# Editing a minibinder against an anti-sigma factor antagonist

The target was an anti-sigma factor antagonist from Actinomycetes.

Target sequence: MAENHPAVPGKADFDVAETWVKQVVVLSASGDLDMLIAPRLTDAIDSALAKHPNGLIIDLSRVEFLGSAGISVLMAAHGKMGESGRFTVVADGPATHRPLTLLGLHEIISVHRTLDDALSKLADA

Starting binder: PARLSDAEIERRIDRAKRDNEELYRELRREGADEYIEEVEGFYDLLRRLGRSMSEEDVEQALDYIREYMIHVLDRARAA

Predicted starting complex, target first:
Amino acid sequence: MAENHPAVPGKADFDVAETWVKQVVVLSASGDLDMLIAPRLTDAIDSALAKHPNGLIIDLSRVEFLGSAGISVLMAAHGKMGESGRFTVVADGPATHRPLTLLGLHEIISVHRTLDDALSKLADA
Amino acid sequence: PARLSDAEIERRIDRAKRDNEELYRELRREGADEYIEEVEGFYDLLRRLGRSMSEEDVEQALDYIREYMIHVLDRARAA
């Protein structure tokens, strides 16, 4: 039901799913990660981190566009994980990996093209 | 220089805004003007990070946000 704002025809539905692989939490996002939706990803990250995982993966494989608000959420998650370095992002293709590489963020945030690679990186402690 | 100054980055953003003026109007016509805030947020990100980017990467990032506007517009019209 629309709640007093105009419908945006053709907008992809956004979803964030939380799963666990041992002590690593994986947040799998889909749709457009823009300023309307970014607070929901922030809330999911904060909720997951409150469970004290050994690592955090944000899987963007099904994200169709990565906006500036979404990028800011990723940078904040990187800061929250601090020196532990057990934060990584899954991104592949023009909607997600391209903006991260153009902005140079792949040199700051650990980025892998597949979830399996990201899980292997964090298991390799 | 290898990197652009803040003033050079701002000139590139200003040019992109002028080149994309019709896209902004089209977004408003389709009721998708909330995405204009996202585009402006992306320009703010370029202002923050652009000094650490090559000139070519700044131009490609500006192309990326233009492609985003076209993508949103195409989805709005296909509904």

Nothing was tested in the lab, so every structure and every effect on binding here is a model's prediction.

## The rim of the interface

Round 1 tried E34I on binder helix 2, where the glutamate rested against target L36. The modelled interaction got stronger, and this became the baseline. I34 kept that contact and added target M35, probably because a hydrophobic side chain suited these two greasy neighbours better than a charged one.

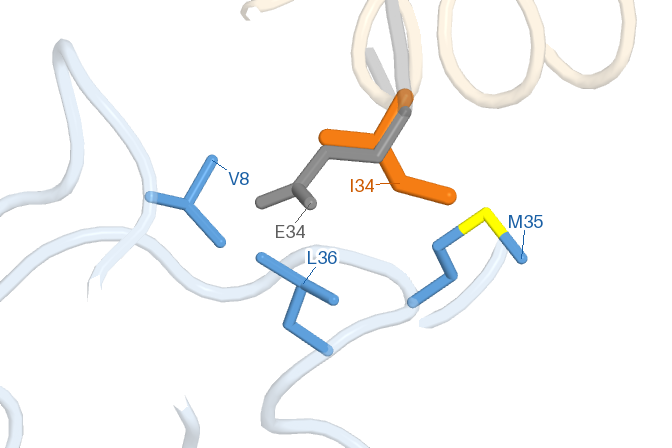
E34I near target V8, M35 and L36, with the old side chain gray, the new one orange and target residues blue. Each close-up shows one of several predicted models, with close polar atoms joined by dashes; the text counts only contacts that most of the models share.

Round 2 made Q60E on helix 3, changing a glutamine that lay against target L102. Predicted affinity was essentially unchanged, so the edit was not kept. E60 still touched L102 and gained a backbone hydrogen bond to target R98, apparently worth little.

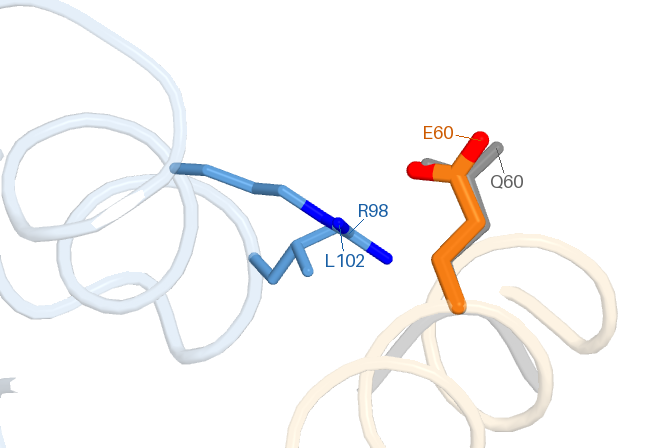
Q60E with target R98 and L102.

## The central face of helices 2 and 3

Round 3 combined F42Y/Q60E/A61F. F42 had contacted target L103, Q60 lay on target L102, and A61 only grazed L102. The predicted effect was strongly positive, and all three edits entered the baseline.

Y42 hydrogen-bonded to the backbone of target L66 and packed on G67 and S68. F61 covered the target's hydrophobic P99, L102 and L103, while E60 formed a salt bridge with target R98. Since Q60E alone had been neutral, the aromatics were the likelier contributors, one satisfying a backbone polar group and the other burying nonpolar surface.

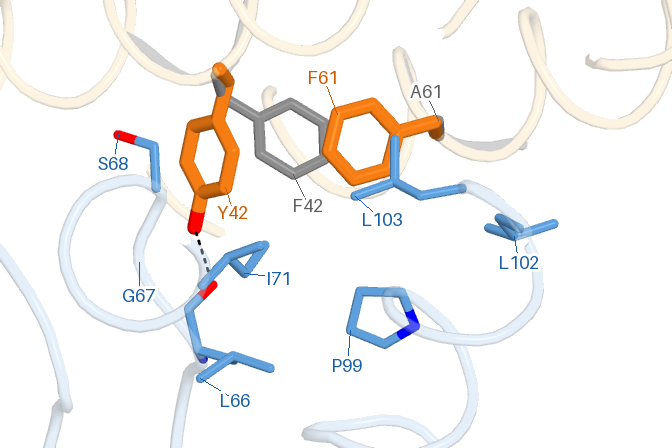
F42Y and A61F among target L66, G67, S68, P99, L102 and L103.

Round 4 tested Y35K/E38H/L49F/F61M. On the target, Y35 had bonded to the G10 and K11 backbone, E38 to M35, S68 and A69, while L49 touched L103 and L105 and F61 covered P99, L102 and L103. The modelled interaction got much weaker. K35 hardly reached the target, H38 kept only part of the glutamate's hydrogen bonding, F49 traded target L103 for M75, and M61 lost target P99. Any of these could have contributed.

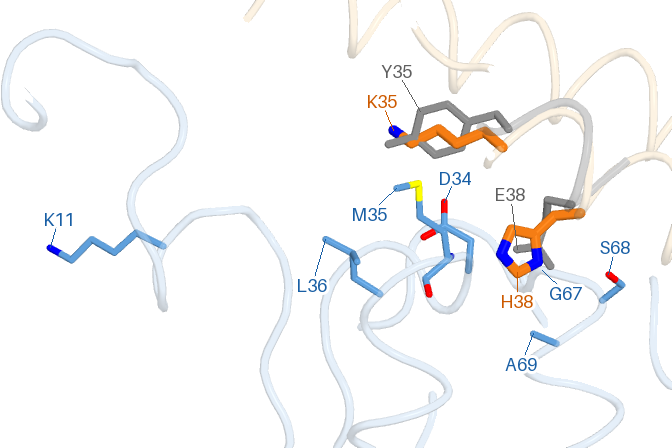
E38H and Y35K near target K11, D34, M35, S68 and A69.

In round 5 came Y42L/Y64K/E67K/A76R. Y42 and Y64 had both bonded to the target's L66 backbone, Y64 also to A95, while E67 touched target F65 and A76 target P9. The set was expected to reduce affinity sharply. The tyrosines' hydrogen bonds vanished, and neither K67 nor R76 held a steady contact. K64 reached the target's P94 backbone but lay against R98, plausibly an uncomfortable place for another positive charge.

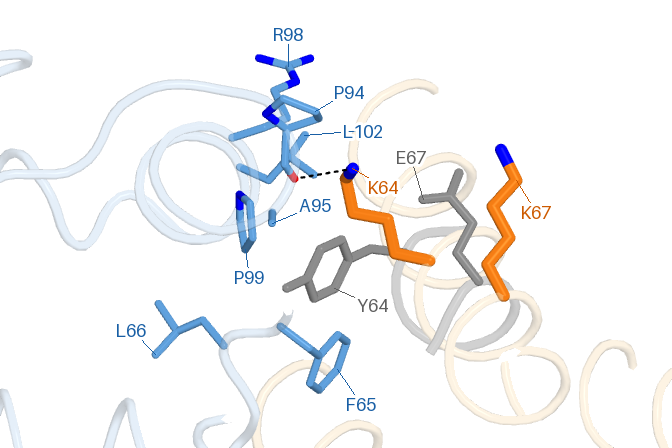
Y64K and E67K with target F65, L66, P94, A95 and R98.

Round 6 was D57N, at a helix 3 residue touching target L102. The predicted effect was neutral, and the baseline stood. N57 made the same contact, suggesting that the charge mattered little here.

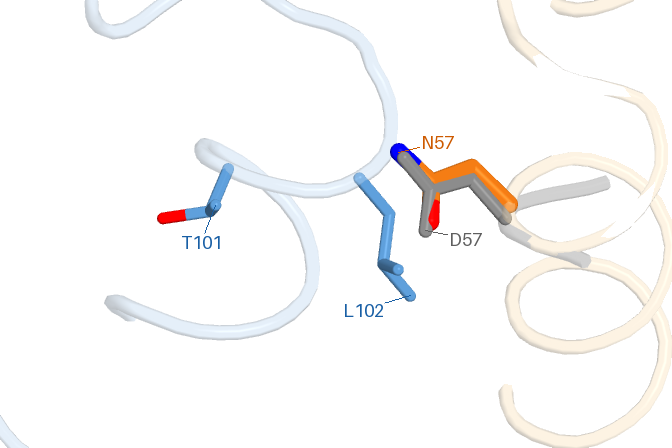
D57N beside target T101 and L102.

Round 7 brought Y35D/E38D/F61Y. Y35 had packed on target V8, G10 and L36, E38 on target D34, M35, G67 and S68, and F61 on the patch around target L102. The modelled interaction weakened. D35 gained a salt bridge with target K11 but gave up the ring's packing and sat near the like-charged target D34. D38 kept the hydrogen bonds with less packing, and Y61 lost target P99. Reduced surface contact may have outweighed the new charge pair.

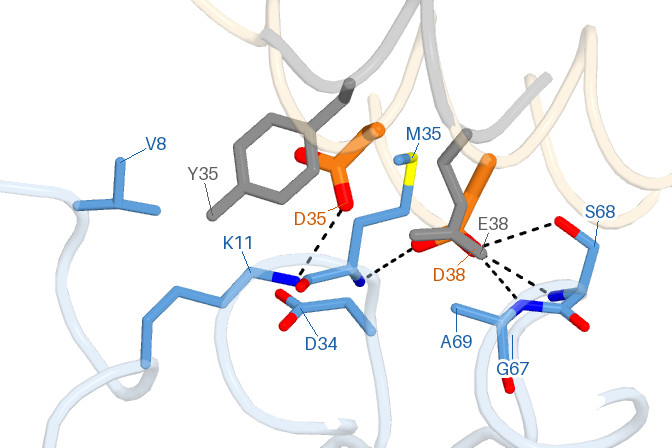
E38D and Y35D near target V8, K11, D34, M35 and S68.

Round 8 introduced E37G/M53L/D57N/Y68V. E37 had rested on target M35, M53 on target L103 and D57 on target L102, while Y68 bonded to target D34 and touched F65. This combination was expected to enhance affinity and became the new baseline.

L53 and V68 kept the hydrophobic contacts, whereas G37 and N57 only brushed the target. Elsewhere, binder I34 picked up target V8 and D34, and binder Y35 bonded to target D32. Trimming side chains may have let helix 2 settle differently, but no single edit could be credited.

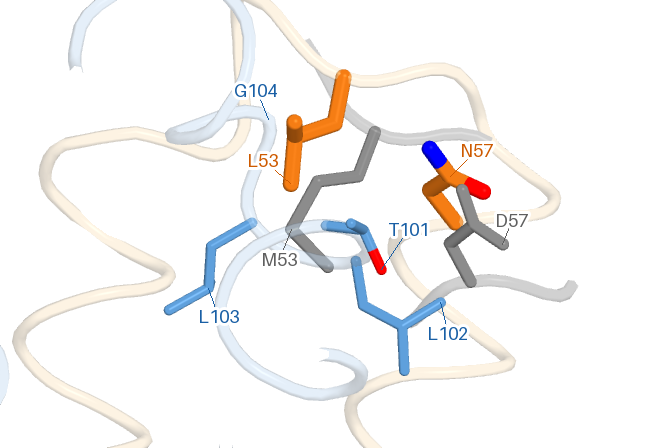
M53L and D57N near target T101, L102, L103 and G104.

## Around the target's S68 and L103

Round 9 made Y42L alone, replacing the tyrosine that bonded to the target's L66 backbone and lay across G67 and S68. The predicted effect was negative. L42 touched only target S68, and binder E38 lost its backbone hydrogen bond to that serine. Leucine has neither the reach nor the hydroxyl of tyrosine, and either could have been missed.

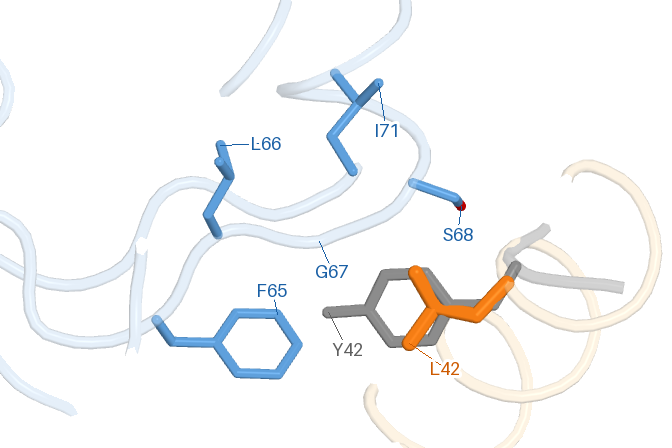
Y42L beside target F65, L66, G67 and S68.

Round 10 tried A2R/Y42F/F61A/H71E. A2 and H71 had no stable target contacts, Y42 held the target's L66 backbone, and F61 covered target P99, L102 and L103. Modelled binding got weaker. R2 and E71 stayed uninvolved, F42 reached target I71 but lost the hydrogen bond, and A61 merely skimmed target L102. The reversal of both aromatic edits from round 3 was the likely cause.

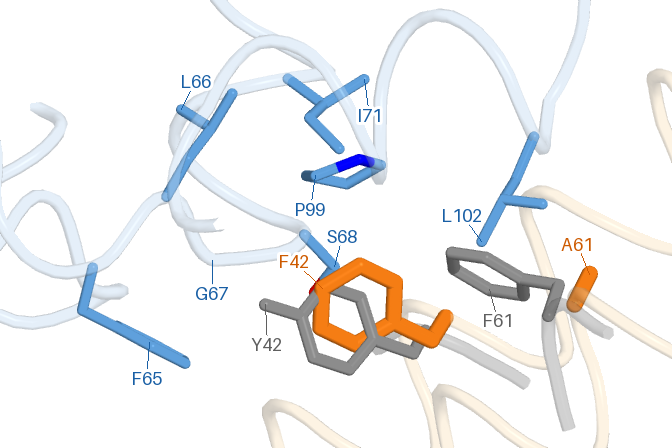
Y42F and F61A with target L66, G67, S68, I71, P99 and L102.

The edits in round 11 were L45G/L46Q/F61L. L45 had packed on target S68, I71 and L103, L46 grazed L103, and F61 sat on the patch around target L102. Predicted affinity fell steeply. G45 and Q46 made only glancing contact with target L103, and L61 missed target P99. Glycine probably left a gap in the interface and may also have loosened helix 2.

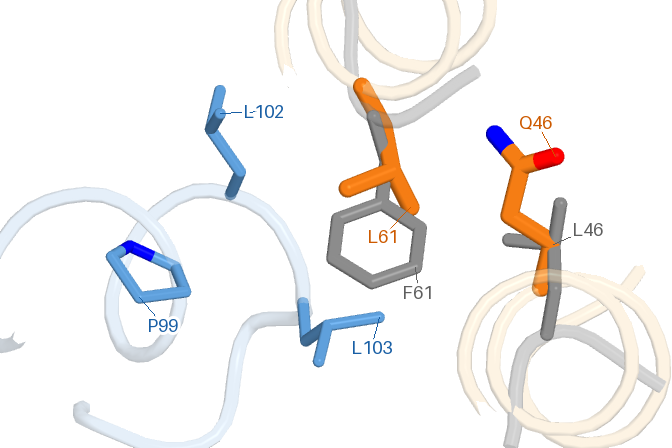
F61L and L46Q near target P99, L102 and L103.

Round 12 tested I34L/L45A/L53N/E67S. I34 had touched target V8, D34, M35 and L36, both leucines met target L103, and E67 paired with target R98. The predicted effect was strongly negative. L34 kept its predecessor's contacts and added target K11, but A45 retained only target L103, and N53 and S67 disengaged. Lost packing and the missing salt bridge seemed the likelier culprits.

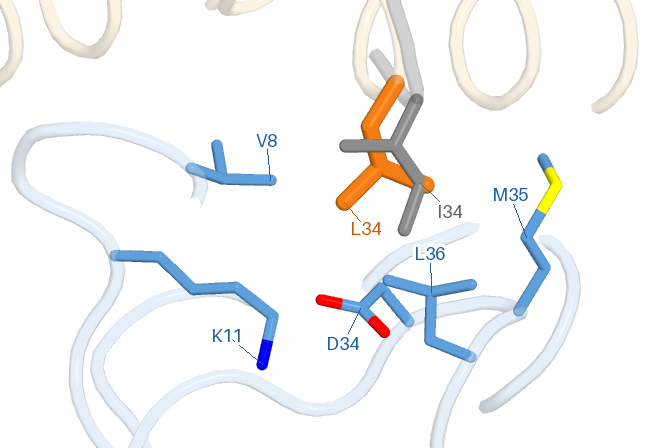
I34L among target V8, K11, D34, M35 and L36.

Round 13 was L49Y, changing a helix 2 leucine that contacted target L103 and L105. The modelled interaction stayed about the same, so leucine remained. Y49 kept target L105 and exchanged L103 for I108, apparently an even trade of hydrophobic contacts.

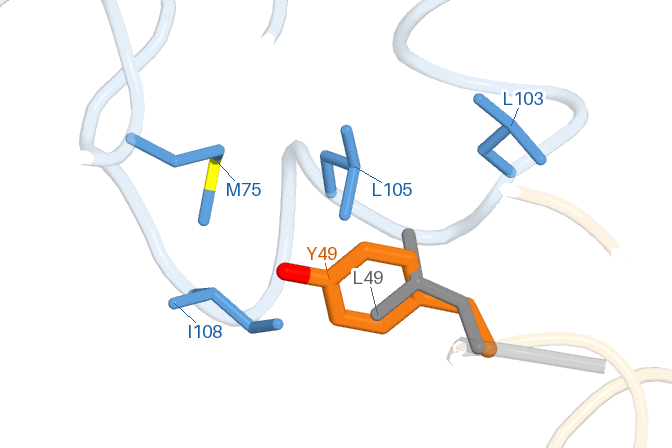
L49Y with target M75, L103, L105 and I108.

Round 14 combined G41A/Y42M/L53E. G41 had brushed target S68, Y42 bonded to the target's L66 backbone, and loop residue L53 lay on target L103. These edits were expected to reduce affinity greatly. A41 still only brushed the serine, M42 touched just target F65, and E53 kept target L103 while bonding to the G104 backbone. Binder E38 also lost hydrogen bonds to target S68, so disruption of the polar network around that serine was a plausible cause.

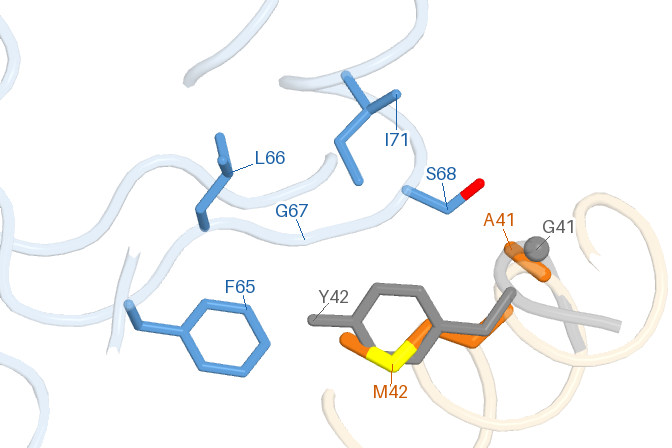
Y42M and G41A near target F65, L66, G67 and S68.

In round 15 the edits were E30I/L45I/F61Y/Y64R. E30 had grazed target P9, L45 met target S68, I71 and L103, and F61 and Y64 shared target P99, with Y64 also on R98. The modelled interaction became far weaker. I30 and I45 kept the same partners, but Y61 again lost target P99. R64 bonded to the target's P94 backbone while placing its charge beside R98, and binder E60 replaced E67 as that arginine's salt bridge partner. Charge repulsion may have been part of the cost.

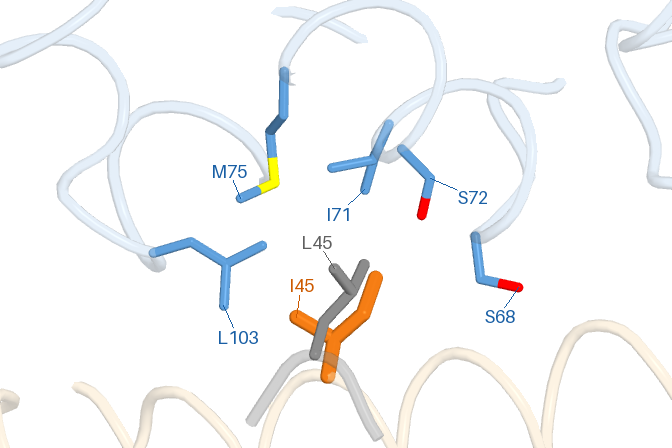
L45I with target S68, I71, S72, M75 and L103.

## The side facing the target's N-terminal loop

Round 16 tried Y35F/L45E/Y64N/A76V. Y35 had bonded to target D32 and touched V8 and F65, L45 lay on target S68, I71 and L103, Y64 on target R98 and P99, and A76 on target P9. The predicted effect was strongly negative. No reliable binding pose emerged, so the new contacts could not be read. Putting a charge on the hydrophobic surface under position 45 was one chemically reasonable suspect.

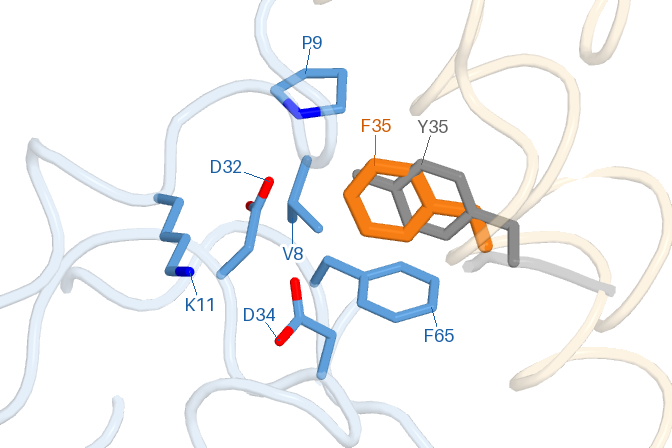
Y35F near target V8, P9, D32, D34 and F65.

Round 17 made G31L in the loop before helix 2, where the glycine lightly touched target A7, V8 and P9. Predicted affinity dropped sharply. The binder shifted position, L31 found no steady partner, and binder Y35 lost target V8 and D32. Glycine may have allowed a turn or a close approach that leucine could not accommodate.

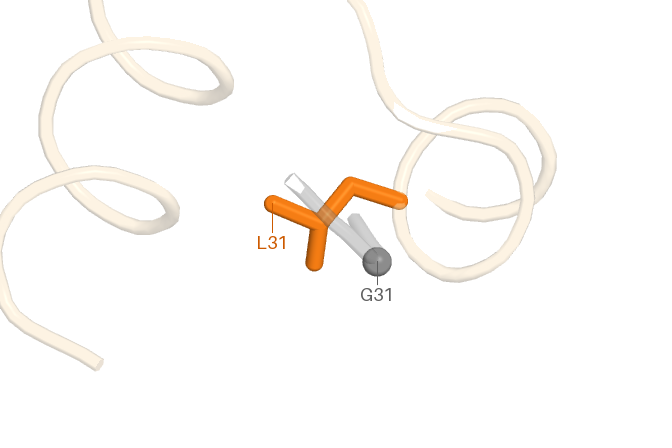
G31L with the old binder laid onto the new pose and no target residue close enough to draw.

Round 18 tested I34V/E40P/R75K. I34 had packed on target V8, D34, M35 and L36, E40 had no stable contact, and R75 bonded to the target's G10 backbone and paired with D32. The set was expected to reduce affinity. V34 lost target V8 and M35, while K75 gave up both polar interactions and only grazed target P9. P40 remained off the interface, though proline could have strained helix 2.

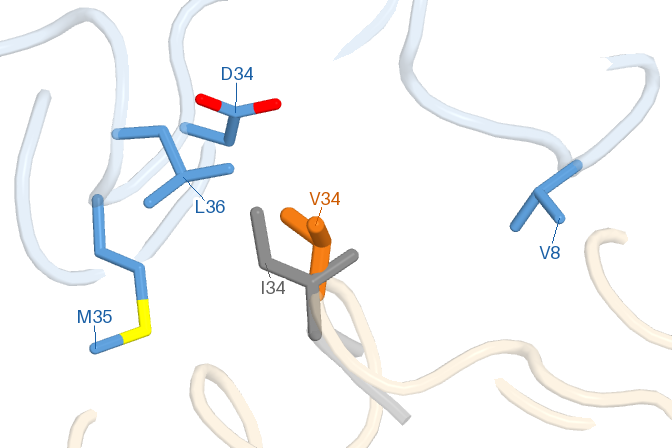
I34V with target V8, D34, M35 and L36.

## The interface as a whole

The best design was the round 8 baseline, carrying E34I/E37G/F42Y/M53L/D57N/Q60E/A61F/Y68V. It had a confidently modelled interface and was predicted to bind far more strongly than the starting design.

Final binder: PARLSDAEIERRIDRAKRDNEELYRELRREGADIYIGEVEGYYDLLRRLGRSLSEENVEEFLDYIREVMIHVLDRARAA

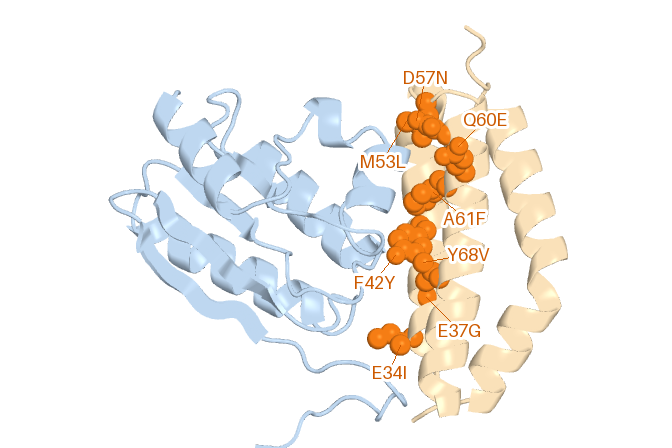
The final complex, with the target pale blue, the binder pale orange and side chains that differ from the start as orange spheres.

The predictions favored hydrophobic cover for the target's P99, L102, L103 and I71, supplied by binder F61, L45, L49 and L53, with Y64 alongside. At the other end, they favored isoleucine over glutamate at binder position 34, against target M35 and L36. Between these patches, the target's backbone called for hydrogen-bonding side chains: Y42 for target L66, and E38 for target M35, S68 and A69. On the flanks, binder Y35 and R75 engaged target D32, and binder E67 paired with target R98.

Single edits supported I34, Y42 and G31 most directly, and suggested some freedom at binder positions 49, 57 and 60. The other preferences rested on grouped edits and were less certain. On that evidence, the predictions favored keeping phenylalanine at 61 and leucine at 45, and avoiding positive charge at 64 beside target R98, replacements for the tyrosine at 42, and bulk at the loop glycine 31.